The target is a 4'-phosphopantetheinyl transferase domain-containing protein from Mucilaginibacter.

Target sequence: MISIGNDIVDLTAIDRHRTQQKAFYSKILSDKEQQLYSRSSSAKQLPFEIFVWLLWSAKESVYKFAKRNDPDLVFSPARIVIQSIFEPEFSELEDFQNSTLEEIGFASVSTFNLEINHKGNVYYSRSCIFNDLIATFTGDKPHLEHIQWGIKKIHSSDAASQSAAVRAFLLQRLNERFPNKADFTINKSLVGYPVILDGQNQTDLKVSFAHHGHYVAYAIGV

Starting minibinder: SPLFEELRNSFPMTALWFLQLMLVDFDEVDFEFESEDDMAKKLADYLEKNPEKLEEFKKMQGR

This is the structural model for those sequences.
């Protein structure tokens, strides 16, 4: 595993009316991507603005994955292309009723599965969609069963509280998973992405953080 | 400028792109950026010319 990506969108913190304007959503979605909405039965069950933010979250997640090994990469949603969407079997979205949700892999959650092209490379994402949030996780292989991830709802919505909360959330889970190595810390790389240290040594664990509004999320992989 | 330095040092590129979507009138700025510095500069220039949008930005930051 050479990298990992994630993103989170607090759907109570977006402007749904503004998102439905063509001048807005055409900055994110190509005409071909808009056609994915028109042809999909599960995408028709999603409000269009939620579909826009679904694709946004996948594009940002792919960028975060790719940036780790390409520090000069410019974010351009138009150049990150969703090629296909595989929909879960469900009839309606549920509220995110828990304070936390976490898993290794995706066996216990319904996900939208996306195949994404960026600069000739293929990426694979899994998105959990609730009425109040979208959480997206991305790898470069179709099998994402080894990704450990968590979503946490927090009281505060300021950036410092978000960063502190997601760091504490991940460290608690690392200490639970690796009780014999309970000296984990989280630093930033020279290019700004998070890295996990065990004492003085950088681990092989790849980590991505995301936060928006009242939600924070981590993803780790090996 | 101080605002440019804040934007370039405190926000990753995807956050700067998100802020452009939320704050900038669609006719005012194209969404073609050459670098993170270019994106931060364009946003800083826009906010400096549009005080009501600068105040909205500050409110989003809890200031």
């Amino acid at each position: 595993m050479i990298s990992i990506g994630n993103d989170i969108v607090d759907l109570t913190a977006i402007d749904r009316h503004r998102t439905q304007q063509k001048a807005f959503y055409s900055k994110i979605l190509s005409d071909k991507e808009q056609q994915l909405y028109s042809r999909s039965s599960s995408a028709k069950q999603l409000p269009f603005e939620i579909f826009v933010w679904l694709l946004w979250s996948a594009k940002e997640s792919v960028y975060k994955f790719a940036k780790r090994n390409d520090p000069d990469l410019v974010f351009s949603p138009a150049r990150i292309v969703i090629q296909s969407i595989f929909e879960p079997e469900f009839s309606e979205l549920e509220d995110f009723q828990n304070s936390t949700l976490e898993e290794i892999g995706f066996a216990s959650v319904s996900t939208f599965n996306l195949e994404i092209n960026h600069k000739g490379n293929v990426y694979y994402s899994r998105s959990c969609i609730f009425n109040d949030l979208i959480a997206t996780f991305t790898g470069d292989k179709p099998h994402l069963e080894h990704i450990q991830w968590g979503i946490k709802k927090i009281h505060s919505s300021d950036a410092a509280s978000q960063s502190a909360a997601v760091r504490a959330f991940l460290l608690q889970r690392l200490n639970e998973r690796f009780p014999n190595k309970a000296d984990f810390t989280i630093n930033k790389s020279l290019v700004g992405y998070p890295v996990i240290l065990d004492g003085q040594n950088q681990t092989d664990l790849k980590v991505s953080f995301a936060h928006h509004g009242h939600y924070v999320a981590y993803a780790i992989g090996v | 400028s101080p605002l440019f330095e804040e934007l370039r040092n405190s926000f990753p590129m995807t956050a700067l792109w998100f802020l452009q979507l939320m704050l900038v009138d669609f006719d005012e700025v194209d969404f073609e950026f050459e670098s993170e510095d270019d994106m931060a500069k364009k946003l800083a220039d826009y906010l400096e010319k549009n005080p009501e949008k600068l105040e909205e930005f500050k409110k989003m930051q809890g200031r």

All structures and binding outcomes below are predictions from modeled interfaces, not measurements.

## Trial 1

L21Q+V24S+F31H was predicted to be strongly deleterious relative to the starting design, the first reference. L21, in the binder's second helix, had nestled against target F24, I28 and W56. In the following loop, V24 had made a backbone hydrogen bond to target R18, and F31 had rested on target K27. The variant could not be placed reliably. Making these residues polar plausibly cost hydrophobic packing, though no one substitution could be blamed.

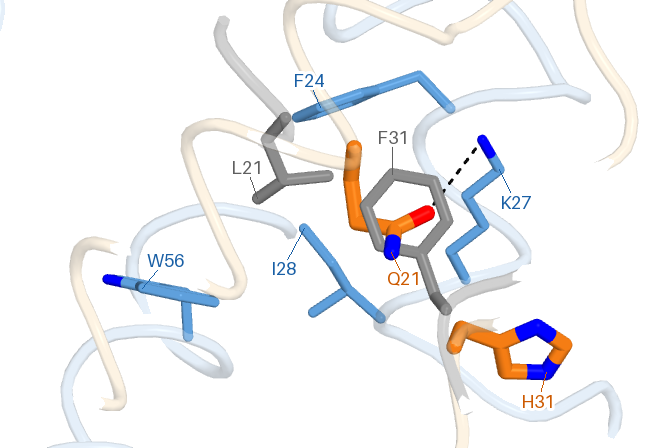
L21Q and F31H near target F24, K27, I28 and W56, with old side chains gray, new ones orange and target residues blue. Dashes in these pictures mark polar contacts in a single prediction; the text follows the consensus of the predictions, so the two can differ.

## Trial 2

L21K+F31L+E36R also came out far behind in the prediction, with no dependable binding mode. Lysine would have brought charge into the greasy patch around target W56, a possible cause. However, the binder also lost its ring at 31 and reversed the charge of third-helix E36, which had grazed target K67.

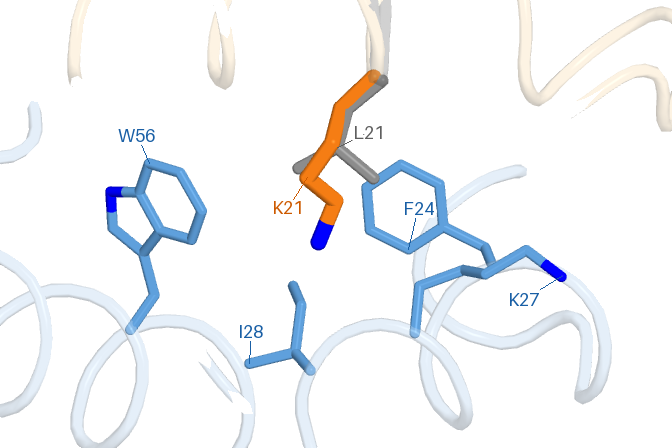
L21K overlaid on the reference pose, with target F24, K27, I28 and W56.

## Trial 3

F26L was predicted to be strongly beneficial and became the reference. Leucine at this binder loop position kept the packing on target A23 and F24, gave up that on R18, and added a backbone hydrogen bond to target K27. Binder E32 also gained a salt bridge with target R79, suggesting that the smaller side chain let the loop settle differently.

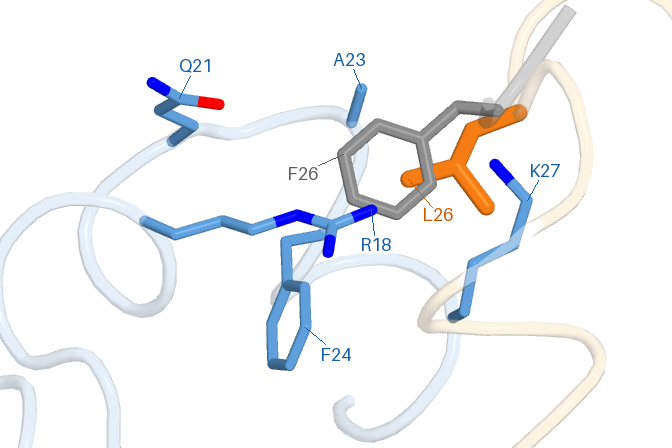
F26L with target R18, Q21, A23, F24 and K27.

## Trial 4

W17F came out ahead in the prediction and was carried forward alongside F26L. The smaller ring, in the binder's second helix, still lay against target K27, W56, F75 and P77, but no longer reached I28. Binder L21 and M22 regained packing on target W56 and W53, respectively, and binder V24 recovered its bond to target R18. Less bulk may have allowed the helix to seat more closely.

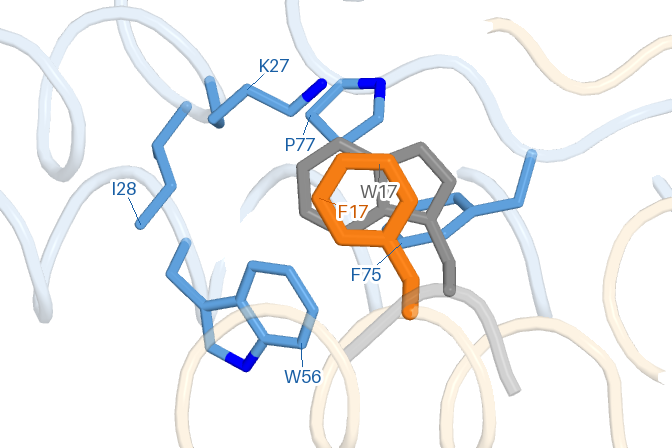
W17F among target K27, I28, W56, F75 and P77.

## Trial 5

D27V was predicted to be highly deleterious. Binder D27 had only brushed target A23; valine made no lasting contact, and the binder shifted position. So small a contact did not explain the loss, but aspartate may have helped shape the loop.

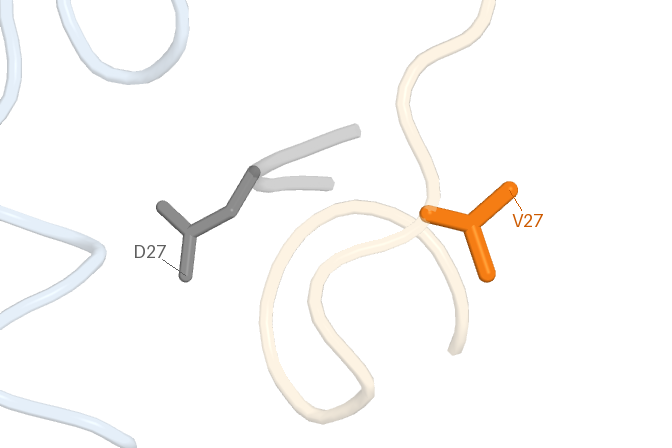
D27V with the old binder overlaid on the new pose and no target residue close enough to draw.

## Trial 6

V24M fell far behind in the prediction, leaving the binder's placement uncertain. Binder V24 had bonded to target R18 through its backbone, which methionine could in principle also do. Valine's compact, branched shape may therefore have mattered to the loop's conformation.

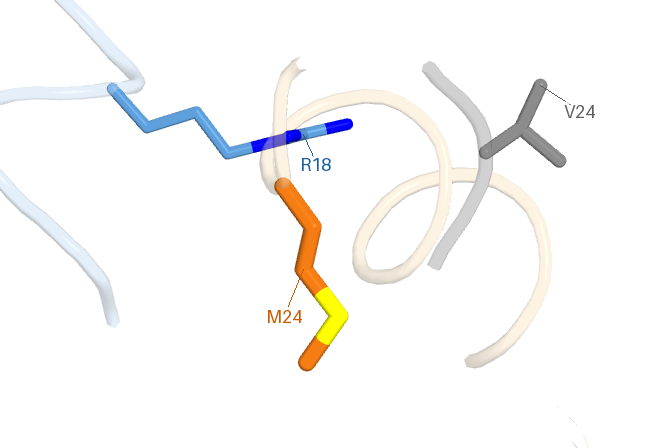
V24M overlaid on the reference pose beside target R18.

## Trial 7

M13L+Q20F+D30Y was predicted to be strongly deleterious. In the binder's second helix, L13 kept methionine's contacts with target V74 and F75 and added Y63. But binder Q20 had hydrogen-bonded to target K27, binder D30 had formed a salt bridge with it, and neither aromatic replacement held a steady contact. Losing these partners for the lysine may have outweighed the gains, which included a salt bridge from binder E36 to target K67.

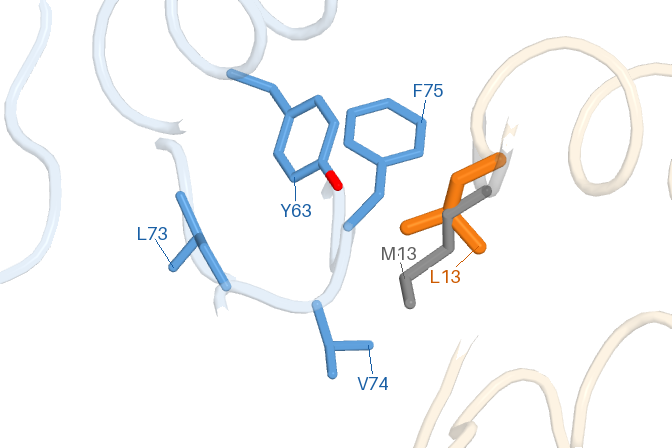
M13L with target Y63, L73, V74 and F75.

## Trial 8

For M13I+F17W+L26F, the prediction was a large setback. Binder I13 exchanged target V74 for Y63. W17 hydrogen-bonded to the backbone of target F75 but lost the packing on target K27, while F26 added target R18 and K27. Binder M22 came away from target F24. The trial undid both earlier gains, so its cost could not be assigned to isoleucine.

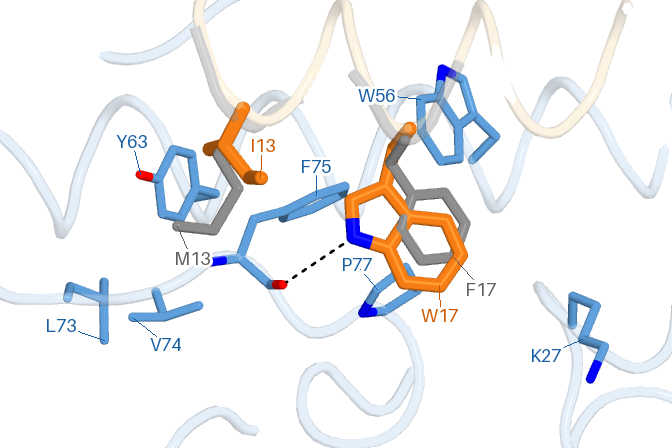
F17W and M13I with target K27, W56, Y63, L73, V74, F75 and P77.

## Trial 9

V24P was predicted to be very deleterious and yielded no trustworthy pose. Proline may have distorted the binder backbone that bonded to target R18. Since methionine had fared similarly, a need for valine's particular shape seemed a likelier explanation than proline's rigidity alone.

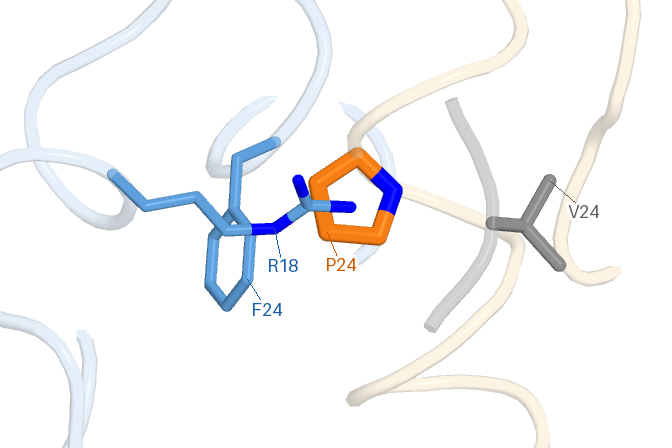
V24P overlaid on the reference pose, with target R18 and F24.

## Trial 10

T14P+L26F+Q61R was predicted to be beneficial, and all three substitutions joined W17F in the new reference. In the binder's second helix, P14 lost threonine's hydrogen bond to target E60 but still packed against target E60, Y63 and F75. Neighboring M13 traded target F75 for Y63, and F26 again reached target R18 and K27.

Near the binder's C-terminus, Q61 had made no stable contact. Arginine formed a salt bridge with target D10, hydrogen-bonded to T12 and lay against S157 and G213, while the backbone of binder G62 bonded to target S157 and Q162. This additional anchor was a plausible source of the gain, although no substitution was isolated.

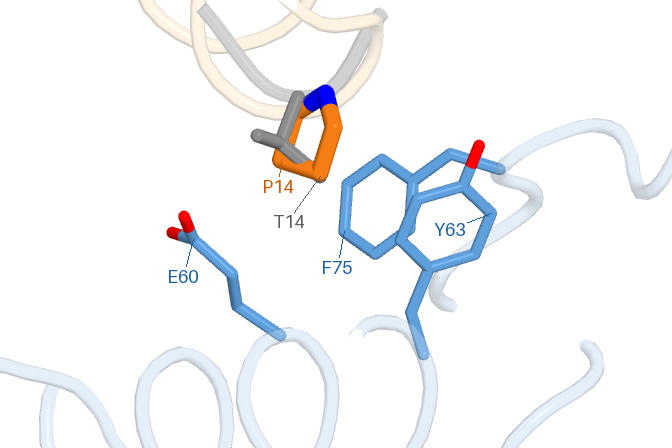
T14P against target E60, Y63 and F75.

## Trial 11

V24H+F26E+R61S came out far behind the new reference in the prediction. Binder H24 and E26 only skimmed target R18 and A23, respectively, and S61 retained none of arginine's contacts. The pose moved, with binder F18 leaving target H212 and binder L21 leaving target W56. Weakening the loop and tail together probably unsettled the helix as well.

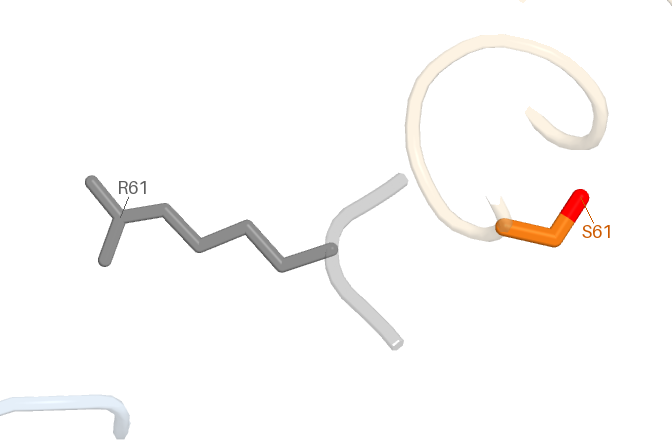
R61S with the old binder overlaid on the new pose and no target residue near enough to show.

## Trial 12

P14W was predicted to be strongly deleterious. Tryptophan kept proline's contacts with target E60, Y63 and F75 and added K64. However, binder M13 slipped from target Y63 to F75, and binder E32 lost its salt bridge to target R79. The large ring may have crowded a site suited to small residues.

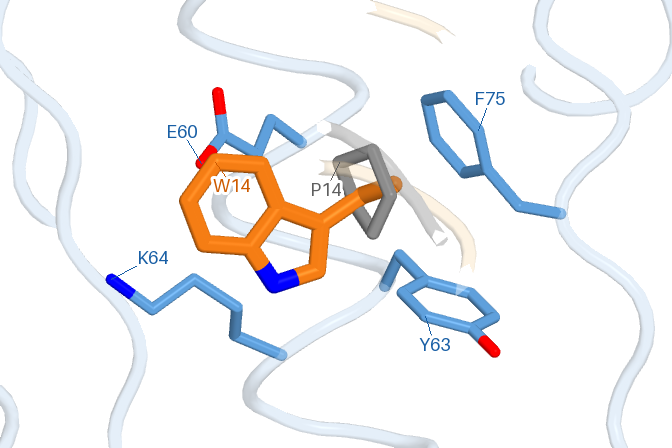
P14W with target E60, Y63, K64 and F75.

## Trial 13

With F33M+E34M+R61M, the design dropped far behind in the prediction. Binder loop residues F33 and E34 had been in marginal contact with target V74; M34 stayed so, while M33 packed on target R79. Uncharged M61 could not pair with target D10 and merely grazed target S157 and D158. Binder F17 and L21 also lost packing on target K27 and W56, respectively. The result was consistent with an important role for R61, without isolating it.

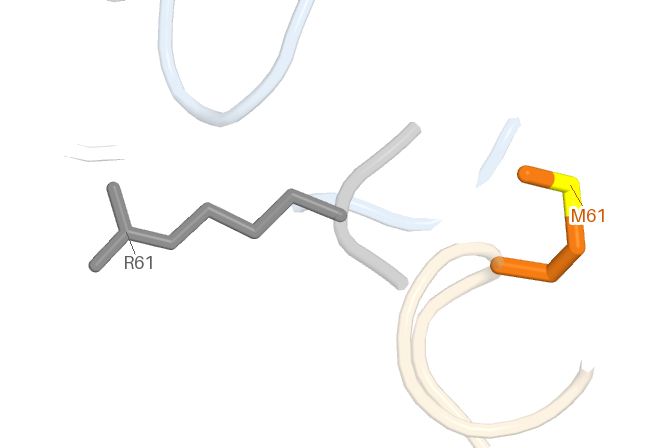
R61M with the old binder overlaid on the new pose and no target residue within drawing range.

## Trial 14

M13V+P14Y+V24W was predicted to be highly deleterious, and no convincing complex emerged. Binder M13 and P14 had shared the surface around target Y63, while binder V24 had bonded to target R18. Larger residues at 14 and 24 had each been unfavorable alone, so bulk was a reasonable suspect and the effect of M13V remained unknown.

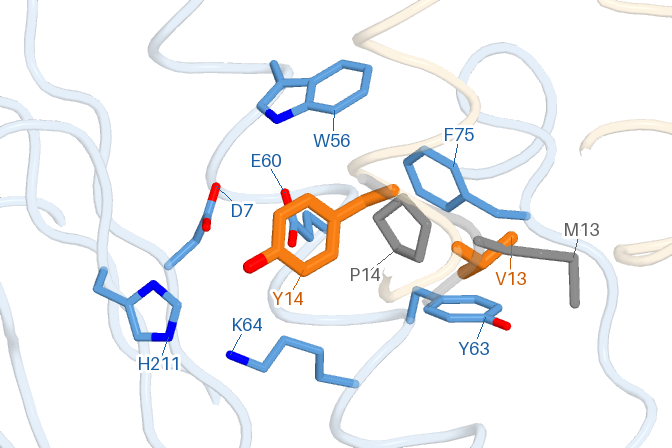
M13V and P14Y overlaid on the reference pose, with target D7, W56, E60, Y63, K64, F75 and H211.

## Trial 15

F26D trailed by a wide margin in the prediction. Aspartate kept target A23 and formed a salt bridge with target K27, but lost the ring's packing on target R18 and F24. Binder F17 lost target K27, binder F18 lost target H212, and binder R61 lost its bridge to target D10. An added charge pair apparently could not replace nonpolar coverage here.

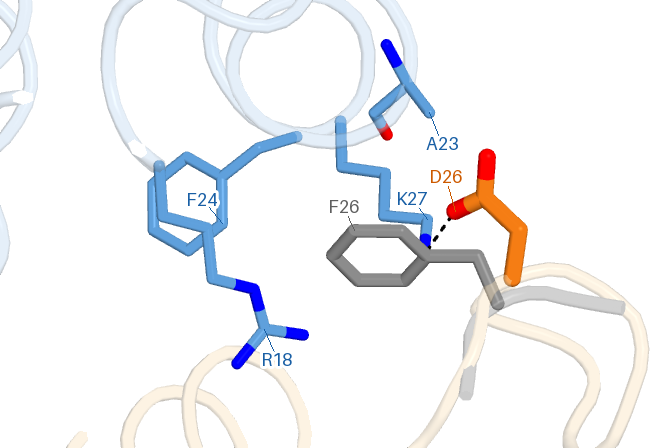
F26D with target R18, A23, F24 and K27.

## Trial 16

E32Q was predicted to be strongly deleterious. Glutamine, similar in size but neutral, lost the binder loop's salt bridge to target R79 and found no stable partner. Binder M13, F18 and R61 also lost interactions with target Y63, H212 and D10, respectively, suggesting that the charge helped position the whole binder.

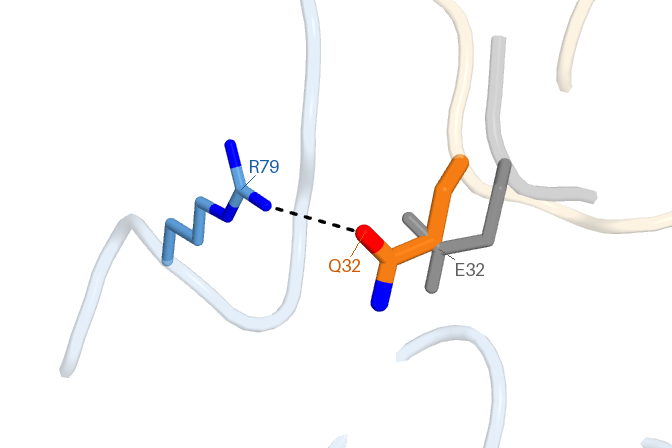
E32Q beside target R79.

## Trial 17

F26M came out behind in the prediction, though less severely than F26D. Methionine preserved packing on target A23 and F24 but not on R18 or K27, and binder F17 also lost target K27. Its nonpolar chain probably replaced the ring only in part. Leucine had helped in the starting background with similarly reduced packing, so the best size here may depend on the rest of the binder.

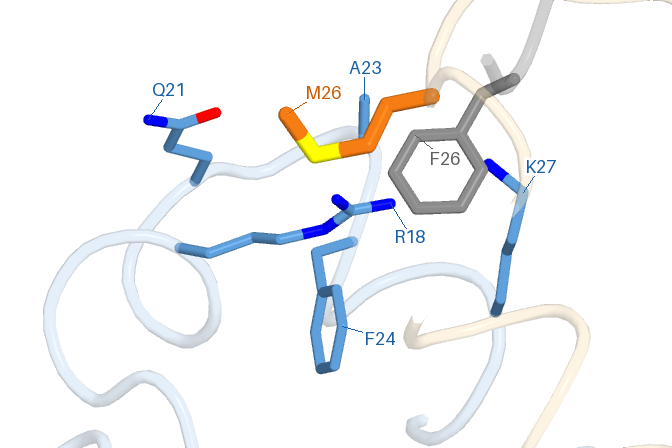
F26M with target R18, Q21, A23, F24 and K27.

## The resulting design

The best design was the reference from trial 10, which differed from the start by T14P+W17F+Q61R. It came out far ahead of the start in the prediction, with a confidently modeled interface.

Final sequence: SPLFEELRNSFPMPALFFLQLMLVDFDEVDFEFESEDDMAKKLADYLEKNPEKLEEFKKMRGR

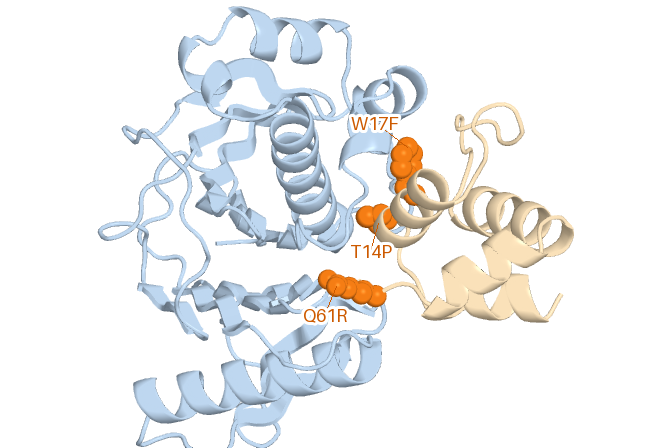
The final complex, with the target pale blue, the binder pale orange and side chains that differ from the start as orange spheres.

The predictions favored a nonpolar helix face, with binder M13, F17, F18, L21 and M22 covering target F24, I28, W53, W56, Y63, V74, F75 and P77. Phenylalanine was preferred to tryptophan at 17, and position 14 suited a small residue such as proline. In the binder's loop, they favored valine at 24, aspartate at 27, a hydrophobic residue at 26 (phenylalanine in the final background) and an acid at 32 facing target R79. The favored tail paired binder R61 with target D10, supported by G62's backbone bonds and by salt bridges from binder R63 to target D7 and E60.

The predictions argued against bulk at binder position 14, an acid at 26, loss of charge at 32, and replacing V24 or D27 merely because their side chains contacted little. On weaker evidence from combined substitutions, they also discouraged polar residues at 21, removing R61, and stripping target K27 of its binder partners Q20, D30 and F31.